# Mutating an antibody Fv against GNAT10

The target is chloroplastic GCN5-related N-acetyltransferase 10 (GNAT10) from Arabidopsis thaliana.

Target sequence: CASTESLTSLTQNNAAEIELKYLVSQHGWDVRRLNRDDEDEIRRVSLVQAEAFHIPLALFDDFFFMFFQAEVLSALLYKLKNSPPDRYACLVAEQTSETETLSSSSVVGVVDVTAQTESSVLRYFPGVEEYLYVSGLAVSKSQRRKKMASTLLKACDVLCYLWGFKLLALRAYEDDAAARNLYSNAGYSVVETDPLWTSTWIGRKRRVLMSKRFS

Starting Fv, numbered sequentially along each chain: VH: EVQLVESGGGLVQPGGSLRLSCAASGFTFSDYYIHWVRQAPGKGLEWVAYISSSGSYTYYADSVKGRFTISADTSKNTAYLQMNSLRAEDTAVYYCAREYELPDAFDIWGQGTLVTVSS VL: DIQMTQSPSSLSASVGDRVTITCRASQSISSYLAWYQQKPGKAPKLLIYAASSLQSGVPSRFSGSRSGTDFTLTISSLQPEDFATYYCQQSYSTPYTFGQGTKVEIK

Predicted structure:
Amino acid sequence: CASTESLTSLTQNNAAEIELKYLVSQHGWDVRRLNRDDEDEIRRVSLVQAEAFHIPLALFDDFFFMFFQAEVLSALLYKLKNSPPDRYACLVAEQTSETETLSSSSVVGVVDVTAQTESSVLRYFPGVEEYLYVSGLAVSKSQRRKKMASTLLKACDVLCYLWGFKLLALRAYEDDAAARNLYSNAGYSVVETDPLWTSTWIGRKRRVLMSKRFS
Amino acid sequence: EVQLVESGGGLVQPGGSLRLSCAASGFTFSDYYIHWVRQAPGKGLEWVAYISSSGSYTYYADSVKGRFTISADTSKNTAYLQMNSLRAEDTAVYYCAREYELPDAFDIWGQGTLVTVSS
Amino acid sequence: DIQMTQSPSSLSASVGDRVTITCRASQSISSYLAWYQQKPGKAPKLLIYAASSLQSGVPSRFSGSRSGTDFTLTISSLQPEDFATYYCQQSYSTPYTFGQGTKVEIK
Repeated sequence: CASTESLTSLTQNNAAEIELKYLVSQHGWDVRRLNRDDEDEIRRVSLVQAEAFHIPLALFDDFFFMFFQAEVLSALLYKLKNSPPDRYACLVAEQTSETETLSSSSVVGVVDVTAQTESSVLRYFPGVEEYLYVSGLAVSKSQRRKKMASTLLKACDVLCYLWGFKLLALRAYEDDAAARNLYSNAGYSVVETDPLWTSTWIGRKRRVLMSKRFS
Repeated sequence: EVQLVESGGGLVQPGGSLRLSCAASGFTFSDYYIHWVRQAPGKGLEWVAYISSSGSYTYYADSVKGRFTISADTSKNTAYLQMNSLRAEDTAVYYCAREYELPDAFDIWGQGTLVTVSS
Repeated sequence: DIQMTQSPSSLSASVGDRVTITCRASQSISSYLAWYQQKPGKAPKLLIYAASSLQSGVPSRFSGSRSGTDFTLTISSLQPEDFATYYCQQSYSTPYTFGQGTKVEIK
């Protein structure tokens, strides 16, 4: 049987291979793990995420955007530094360059995948001890890059399989029909909607918990 | 009214070449992936190739790789399938079909154009 | 390449019968599975996408379901216009592949 040292060595090799290898290559998109050693790529990823989730303001928007991006970057750096490589991944999408070489500045889509044990999710899944949580799905605008989000989600499936998880989970705003359709088409099903009373708080929107089971 | 219309099919000898066209109307061509799917007489459906909505990425089935080239002219809302080094097993009705990221399926198909490869 | 195995290859049924066609993927494809109907001399028509979602304009007697790598198309009450050949198709990874088809004949 495999020793503890053998399993540790195999885990390290698998994590390094996953980090460097394309998880999904199709529809003109290559999806791989963010290169932790590439500071320019890390900043590009934080910009893609900040642009996707920033709520523009009429005044001083440039100042608030810079502050928001700094917070996004700080959170990304924290996760990269403090998470085991088989329990967190930032996945990046870039255009396939079979016809030409693209630089790391070509990253145009991102998604985070994190192993979690939150009771707010696990209470719906008896027998499941942990799951992968999908968050921060962000795609740079471009009408010419349509299959990017679904390709990122396919890469989450691959990672779920490689890490041995049986459950993927995410949350989407109830009123975001496009996101909910994207996730439903990817095989996610609604598990729970936030209680109705949470929508009576100013500025709070209701979310739905969605999940995808493997076997 | 959303339509795809194939043209360019016909009889050709083995080793010959033929170019199929897929003309789109009723939708913005650059918003969709365009696929070619073929069906040999009395047989099932076989996926052949696609071109991305931007026109910058193409992918081919192994059975046609190196012999067929898919391209698009967005100004004419038309996709093309250039078929070279044709073989008897390429005899089929060729359909073009569009695919939108959601529902990730072929929602509109053309009527098909017959390609016959025989001596 | 992902192989899609359909069964049965043909079936005969009476109007009003419940008909079930199955499709098995050679590996996990999540819910990236579509069902098409094709009548003789016509192009295929999309019925179901994402394994279980009904395409607009398709009668509600058609439904799809998934169990692992097994996918099922169900016609709850067969109508005369439903005799056709049915194909499944995976869109999980390229090359996209189709099942070999199931011919449904009305008795």

Every structure and binding outcome here is a prediction from a modelled interface, not a measurement.

## Heavy-chain S52Y and Y100W

Q: What is the predicted effect of heavy-chain S52Y and Y100W on binding?

A: None. The mutant fares as poorly as the starting design. With or without these larger aromatics in CDR-H2 and CDR-H3, the Fv has no reliable placement on the target, so there are no contacts to compare. The starting sequence remains the working design.

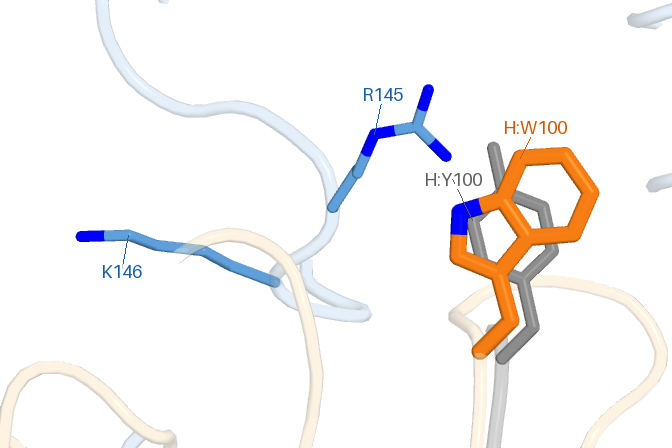
Heavy-chain Y100W near target R145 and K146, with the old side chain gray, the new one orange and target residues blue. Each close-up shows one of several predicted models, with close polar atoms joined by dashes; the description keeps to bonds found in a majority of the models.

## Light-chain Y92W

Q: Does light-chain Y92W help or hurt?

A: It helps predicted binding greatly. The Fv now adopts a well-defined position. In CDR-L3, W92 lies against target helix residues K154, D157, V158 and Y161, while its backbone hydrogen-bonds to target Q26 and K154. The broad indole probably covers this helix face better than tyrosine can. This mutant becomes the working design.

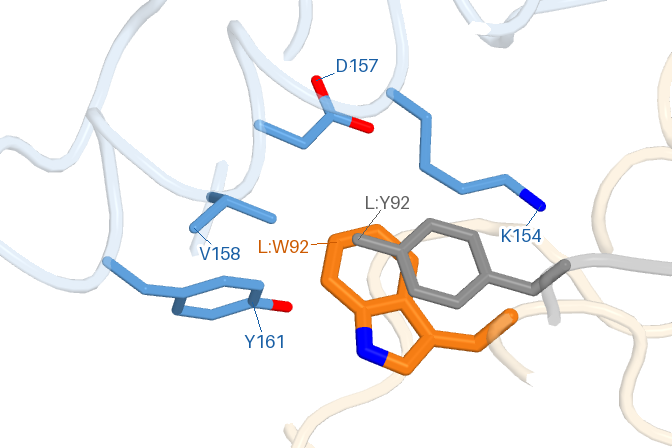
Light-chain Y92W with target K154, D157, V158 and Y161.

## Heavy-chain Y100W, light-chain S30Y and W92Y

Q: If we introduce heavy-chain Y100W with light-chain S30Y and W92Y, should we expect the binder to improve?

A: No, expect a large decline. The Fv no longer settles convincingly on the target. In the working design, the small S30 of CDR-L1 hydrogen-bonds to target D157 and K212, where a tyrosine may not fit. However, losing light-chain W92 could explain the decline by itself. None of these mutations is kept.

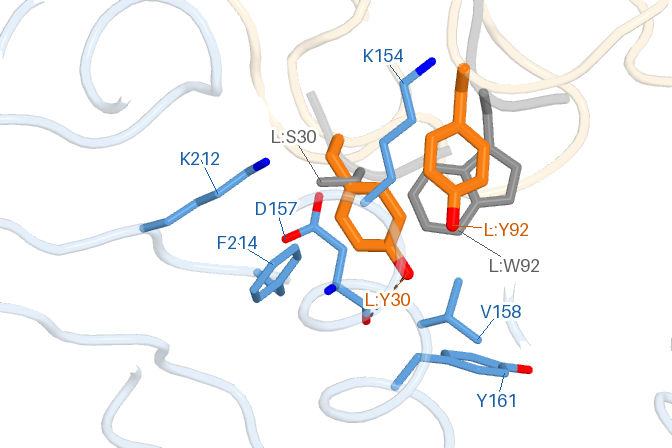
Light-chain S30Y and W92Y with target K154, D157, V158, Y161, K212 and F214.

## Heavy-chain Y59S and Y100W, light-chain W92Y

Q: If we make heavy-chain Y59S and Y100W with light-chain W92Y, do we lose affinity?

A: Yes, predicted affinity falls sharply, and the binding position becomes uncertain. Y59 in CDR-H2 has no lasting target contact to lose, so removal of the light-chain indole from the target helix is the likelier cause, though it is not isolated. The working design stands.

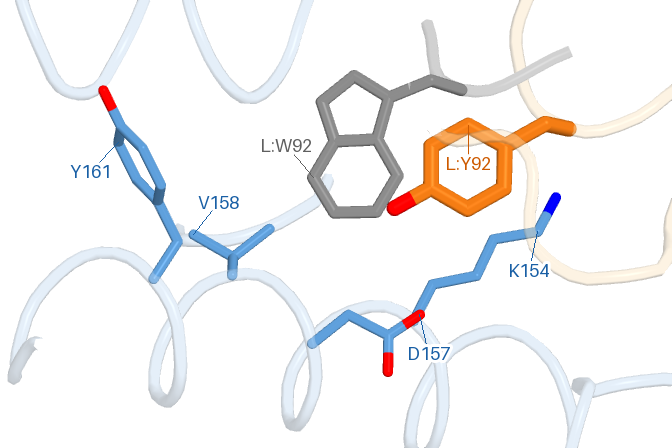
Light-chain W92Y beside target K154, D157, V158 and Y161.

## Heavy-chain Y33W and Y100W, light-chain W92Y

Q: Does combining heavy-chain Y33W and Y100W with light-chain W92Y reduce binding?

A: Yes, it reduces predicted binding, although the Fv stays docked. Light-chain Y92 keeps the backbone hydrogen bonds to target Q26 and K154 but loses the helix packing, which suggests that this packing is what tryptophan adds.

In CDR-H1, W33 retains contact with target H27 and K147 and adds K146 and the R145 backbone. Heavy-chain W100 trades a backbone bond to target K147 for packing against R145. These contacts may help hold the Fv in place, but the mutant is set aside.

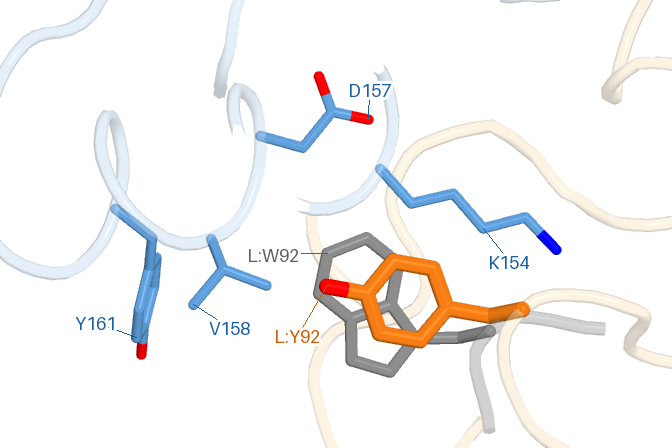
Light-chain W92Y and target residues K154, D157, V158 and Y161.

## Heavy-chain Y100W, light-chain A50Y and W92Y

Q: What word describes the predicted consequence of heavy-chain Y100W with light-chain A50Y and W92Y?

A: Decline, and a steep one. No dependable binding arrangement remains. A50 in CDR-L2 only grazes target N185 and G187. Tyrosine might crowd them, but its effect cannot be separated from the loss of light-chain W92. The working design is unchanged.

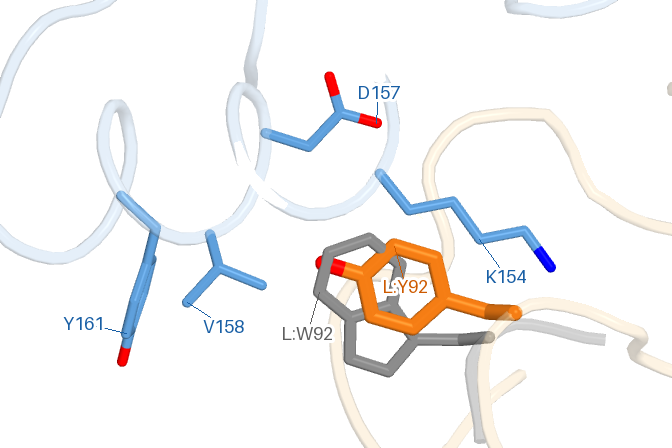
Light-chain W92Y shown with target K154, D157, V158 and Y161.

## Heavy-chain Y100W, light-chain S91Y and W92Y

Q: Do heavy-chain Y100W and light-chain S91Y and W92Y together help or hurt?

A: They hurt predicted binding badly. In the working design, S91 and W92 of CDR-L3 both hydrogen-bond to target K154 through their backbones. The mutant cannot be placed reliably, perhaps because the indole is gone, perhaps also because added bulk disturbs the loop. It is discarded.

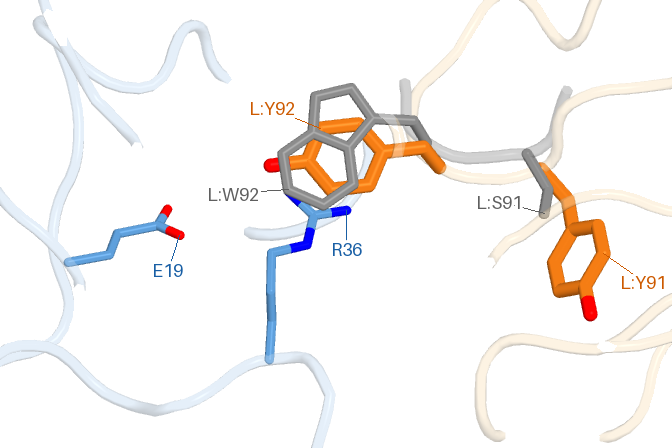
Light-chain S91Y and W92Y near target E19 and R36, with the old binder laid onto the new pose.

## Heavy-chain D31E, E101D and D104E

Q: Should we expect heavy-chain D31E, E101D and D104E to improve the binder?

A: Yes, improvement is expected. Each swap keeps the charge and alters the reach. In CDR-H3, the shorter D101 keeps its contacts with target K147 and adds hydrogen bonds to that residue's backbone and to target S150. Heavy-chain E104 preserves the salt bridges to target K147 and K154, while E31 in CDR-H1 loses the bridge to target K146.

Nearby, heavy-chain Y100 exchanges its bond to target K147 for one to R145. A closer fit of D101 is a plausible source of the gain, but no mutation is tested alone. All three enter the working design.

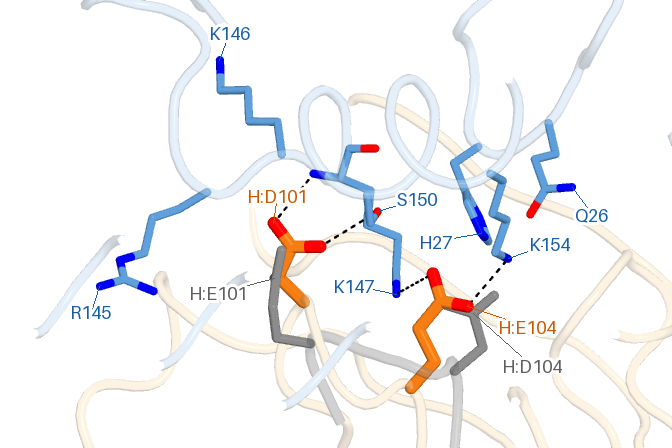
Heavy-chain E101D and D104E with target residues including R145, K146, K147, S150 and K154.

## Light-chain T94H

Q: If we make light-chain T94H, do we lose affinity?

A: No, predicted affinity stays about level. Threonine and histidine at this CDR-L3 position both merely brush target Q26 and H27, so the site appears peripheral. The working design keeps threonine.

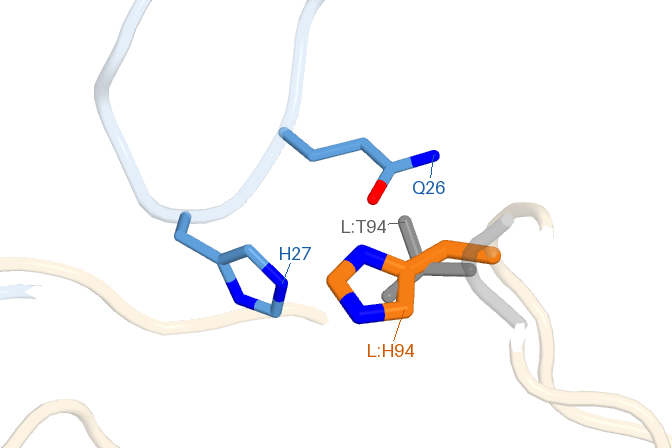
Light-chain T94H beside target Q26 and H27.

## Heavy-chain Y59D and Y100W, light-chain A34N

Q: Do heavy-chain Y59D and Y100W with light-chain A34N reduce binding?

A: No, modelled binding holds. Heavy-chain position 59 and light-chain position 34 make no persistent target contact before or after. Heavy-chain W100 still rests against target R145 but lacks the tyrosine's hydrogen bond, which therefore seems dispensable. The mutations are not carried forward.

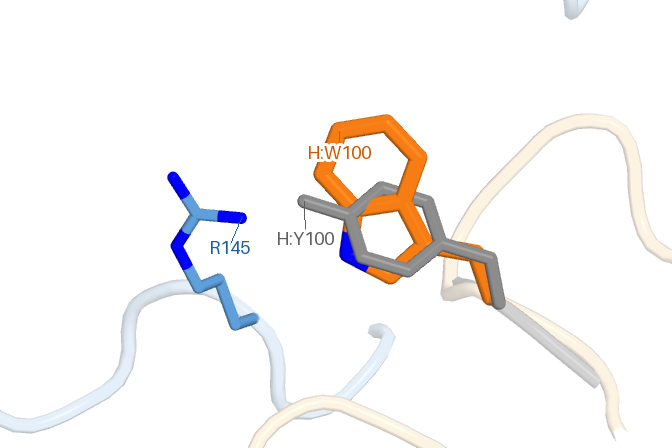
Heavy-chain Y100W with target R145.

## Heavy-chain E31D, S52D and Y100W

Q: What change in binding is predicted for heavy-chain E31D, S52D and Y100W?

A: None. Heavy-chain positions 31 and 52 engage nothing consistently, and restoring D31 does not restore its salt bridge. Heavy-chain W100 leaves target R145 and only skims K147, again suggesting that the R145 contact matters little. The working design stays as it is.

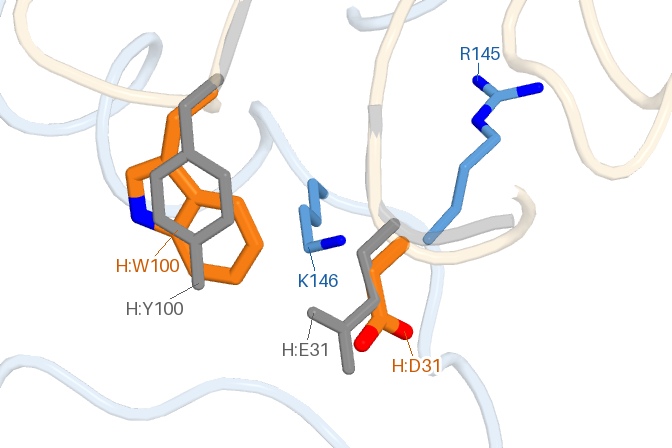
Heavy-chain Y100W and E31D with target R145 and K146.

## Heavy-chain S52D, light-chain S31T and Y32W

Q: Does heavy-chain S52D with light-chain S31T and Y32W help or hurt?

A: It helps predicted binding slightly. In CDR-L1, Y32 packs only against target K154, whereas W32 also reaches target S150 and A186 and hydrogen-bonds to D157. Light-chain T31 keeps serine's hydrogen bonds to target K212 and the A186 backbone, and adds packing against K212.

Both swaps enlarge the contact surface while retaining a hydrogen-bond donor, which may explain the gain. Heavy-chain position 52 still makes no stable contact. The individual effects are unresolved, and all three mutations join the working design.

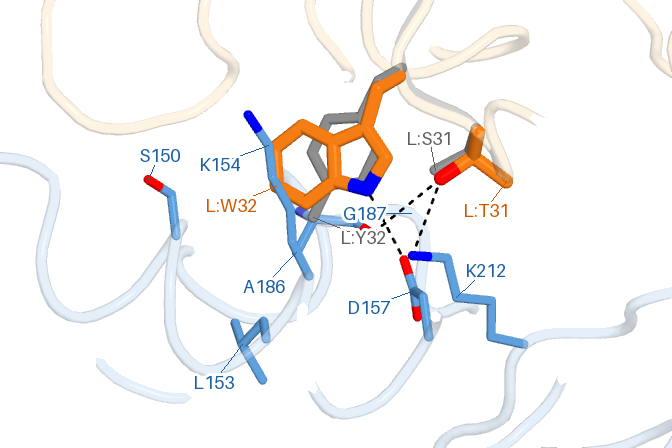
Light-chain Y32W and S31T with target residues including S150, K154, D157, A186 and K212.

## Heavy-chain Y33W

Q: If we introduce heavy-chain Y33W, should we expect better binding?

A: No, expect no meaningful change. Either ring lies against target K146 and K147, and the hydrogen bond shifts from the backbone of target K146 to that of R145. Contacts appear elsewhere with target C1 and E5, while heavy-chain L102 loses target A186. Tyrosine seems sufficient for this loop and is retained.

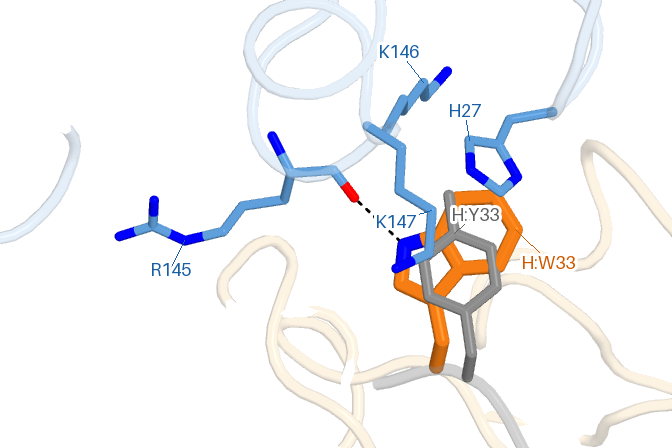
Heavy-chain Y33W with target H27, R145, K146 and K147.

## Light-chain Y96H

Q: Does making light-chain Y96H cost us affinity?

A: Yes, predicted affinity falls. Y96 in CDR-L3 packs against target H27, which the smaller histidine scarcely reaches. Heavy-chain Y33 and Y50 gain contacts with that target residue, but packing is lost elsewhere at target K147, A186 and Y161. The larger ring may help seat the whole Fv, and the working design keeps it.

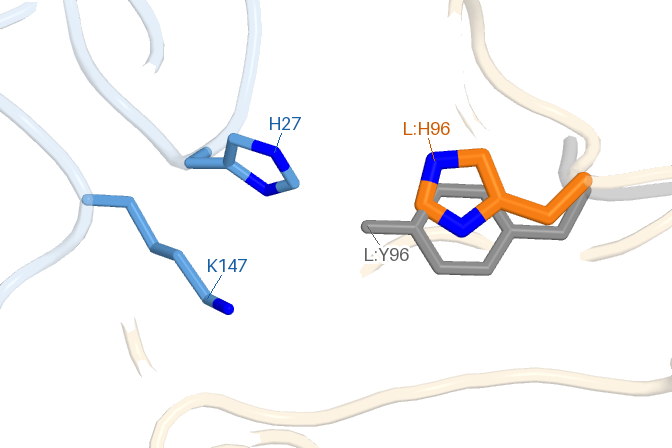
Light-chain Y96H with target H27 and K147.

## What GNAT10 wants from a binder

The best design carries heavy-chain D31E, S52D, E101D and D104E with light-chain S31T, Y32W and Y92W. Its interface is confidently modelled, and it is predicted to bind far better than the start.

Final sequence: VH: EVQLVESGGGLVQPGGSLRLSCAASGFTFSEYYIHWVRQAPGKGLEWVAYIDSSGSYTYYADSVKGRFTISADTSKNTAYLQMNSLRAEDTAVYYCAREYDLPEAFDIWGQGTLVTVSS VL: DIQMTQSPSSLSASVGDRVTITCRASQSISTWLAWYQQKPGKAPKLLIYAASSLQSGVPSRFSGSRSGTDFTLTISSLQPEDFATYYCQQSWSTPYTFGQGTKVEIK

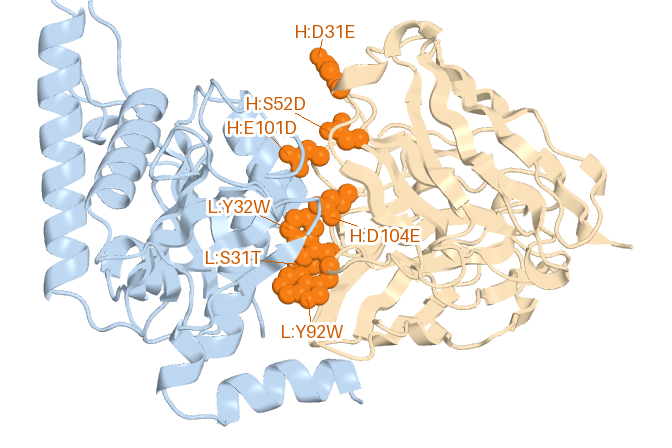
The final complex, with the target pale blue, the binder pale orange and side chains that differ from the start as orange spheres.

Above all, the predictions favor tryptophan at light-chain 92, against target helix residues K154, D157 and V158. Beside it, the best design has light-chain W32 on the same helix and small hydroxyl residues, light-chain S30 and T31, bonding to target K212, although the evidence for these comes only from combined mutations.

The predictions also favor an acidic CDR-H3 facing target K147 and K154. Heavy-chain E99 and E104 supply salt bridges and D101 bonds to the target backbone, and side-chain length appears to matter even when charge is constant. The target's loops suit aromatics: tyrosine at light-chain 96 for target H27, and tyrosine or tryptophan at heavy-chain 33 for target K146 and K147.

Mutants with changes at light-chain 94 or heavy-chain 59 and 100 show no predicted gain. The changes to avoid are those that shrink the CDR-L3 rings, light-chain W92Y and Y96H.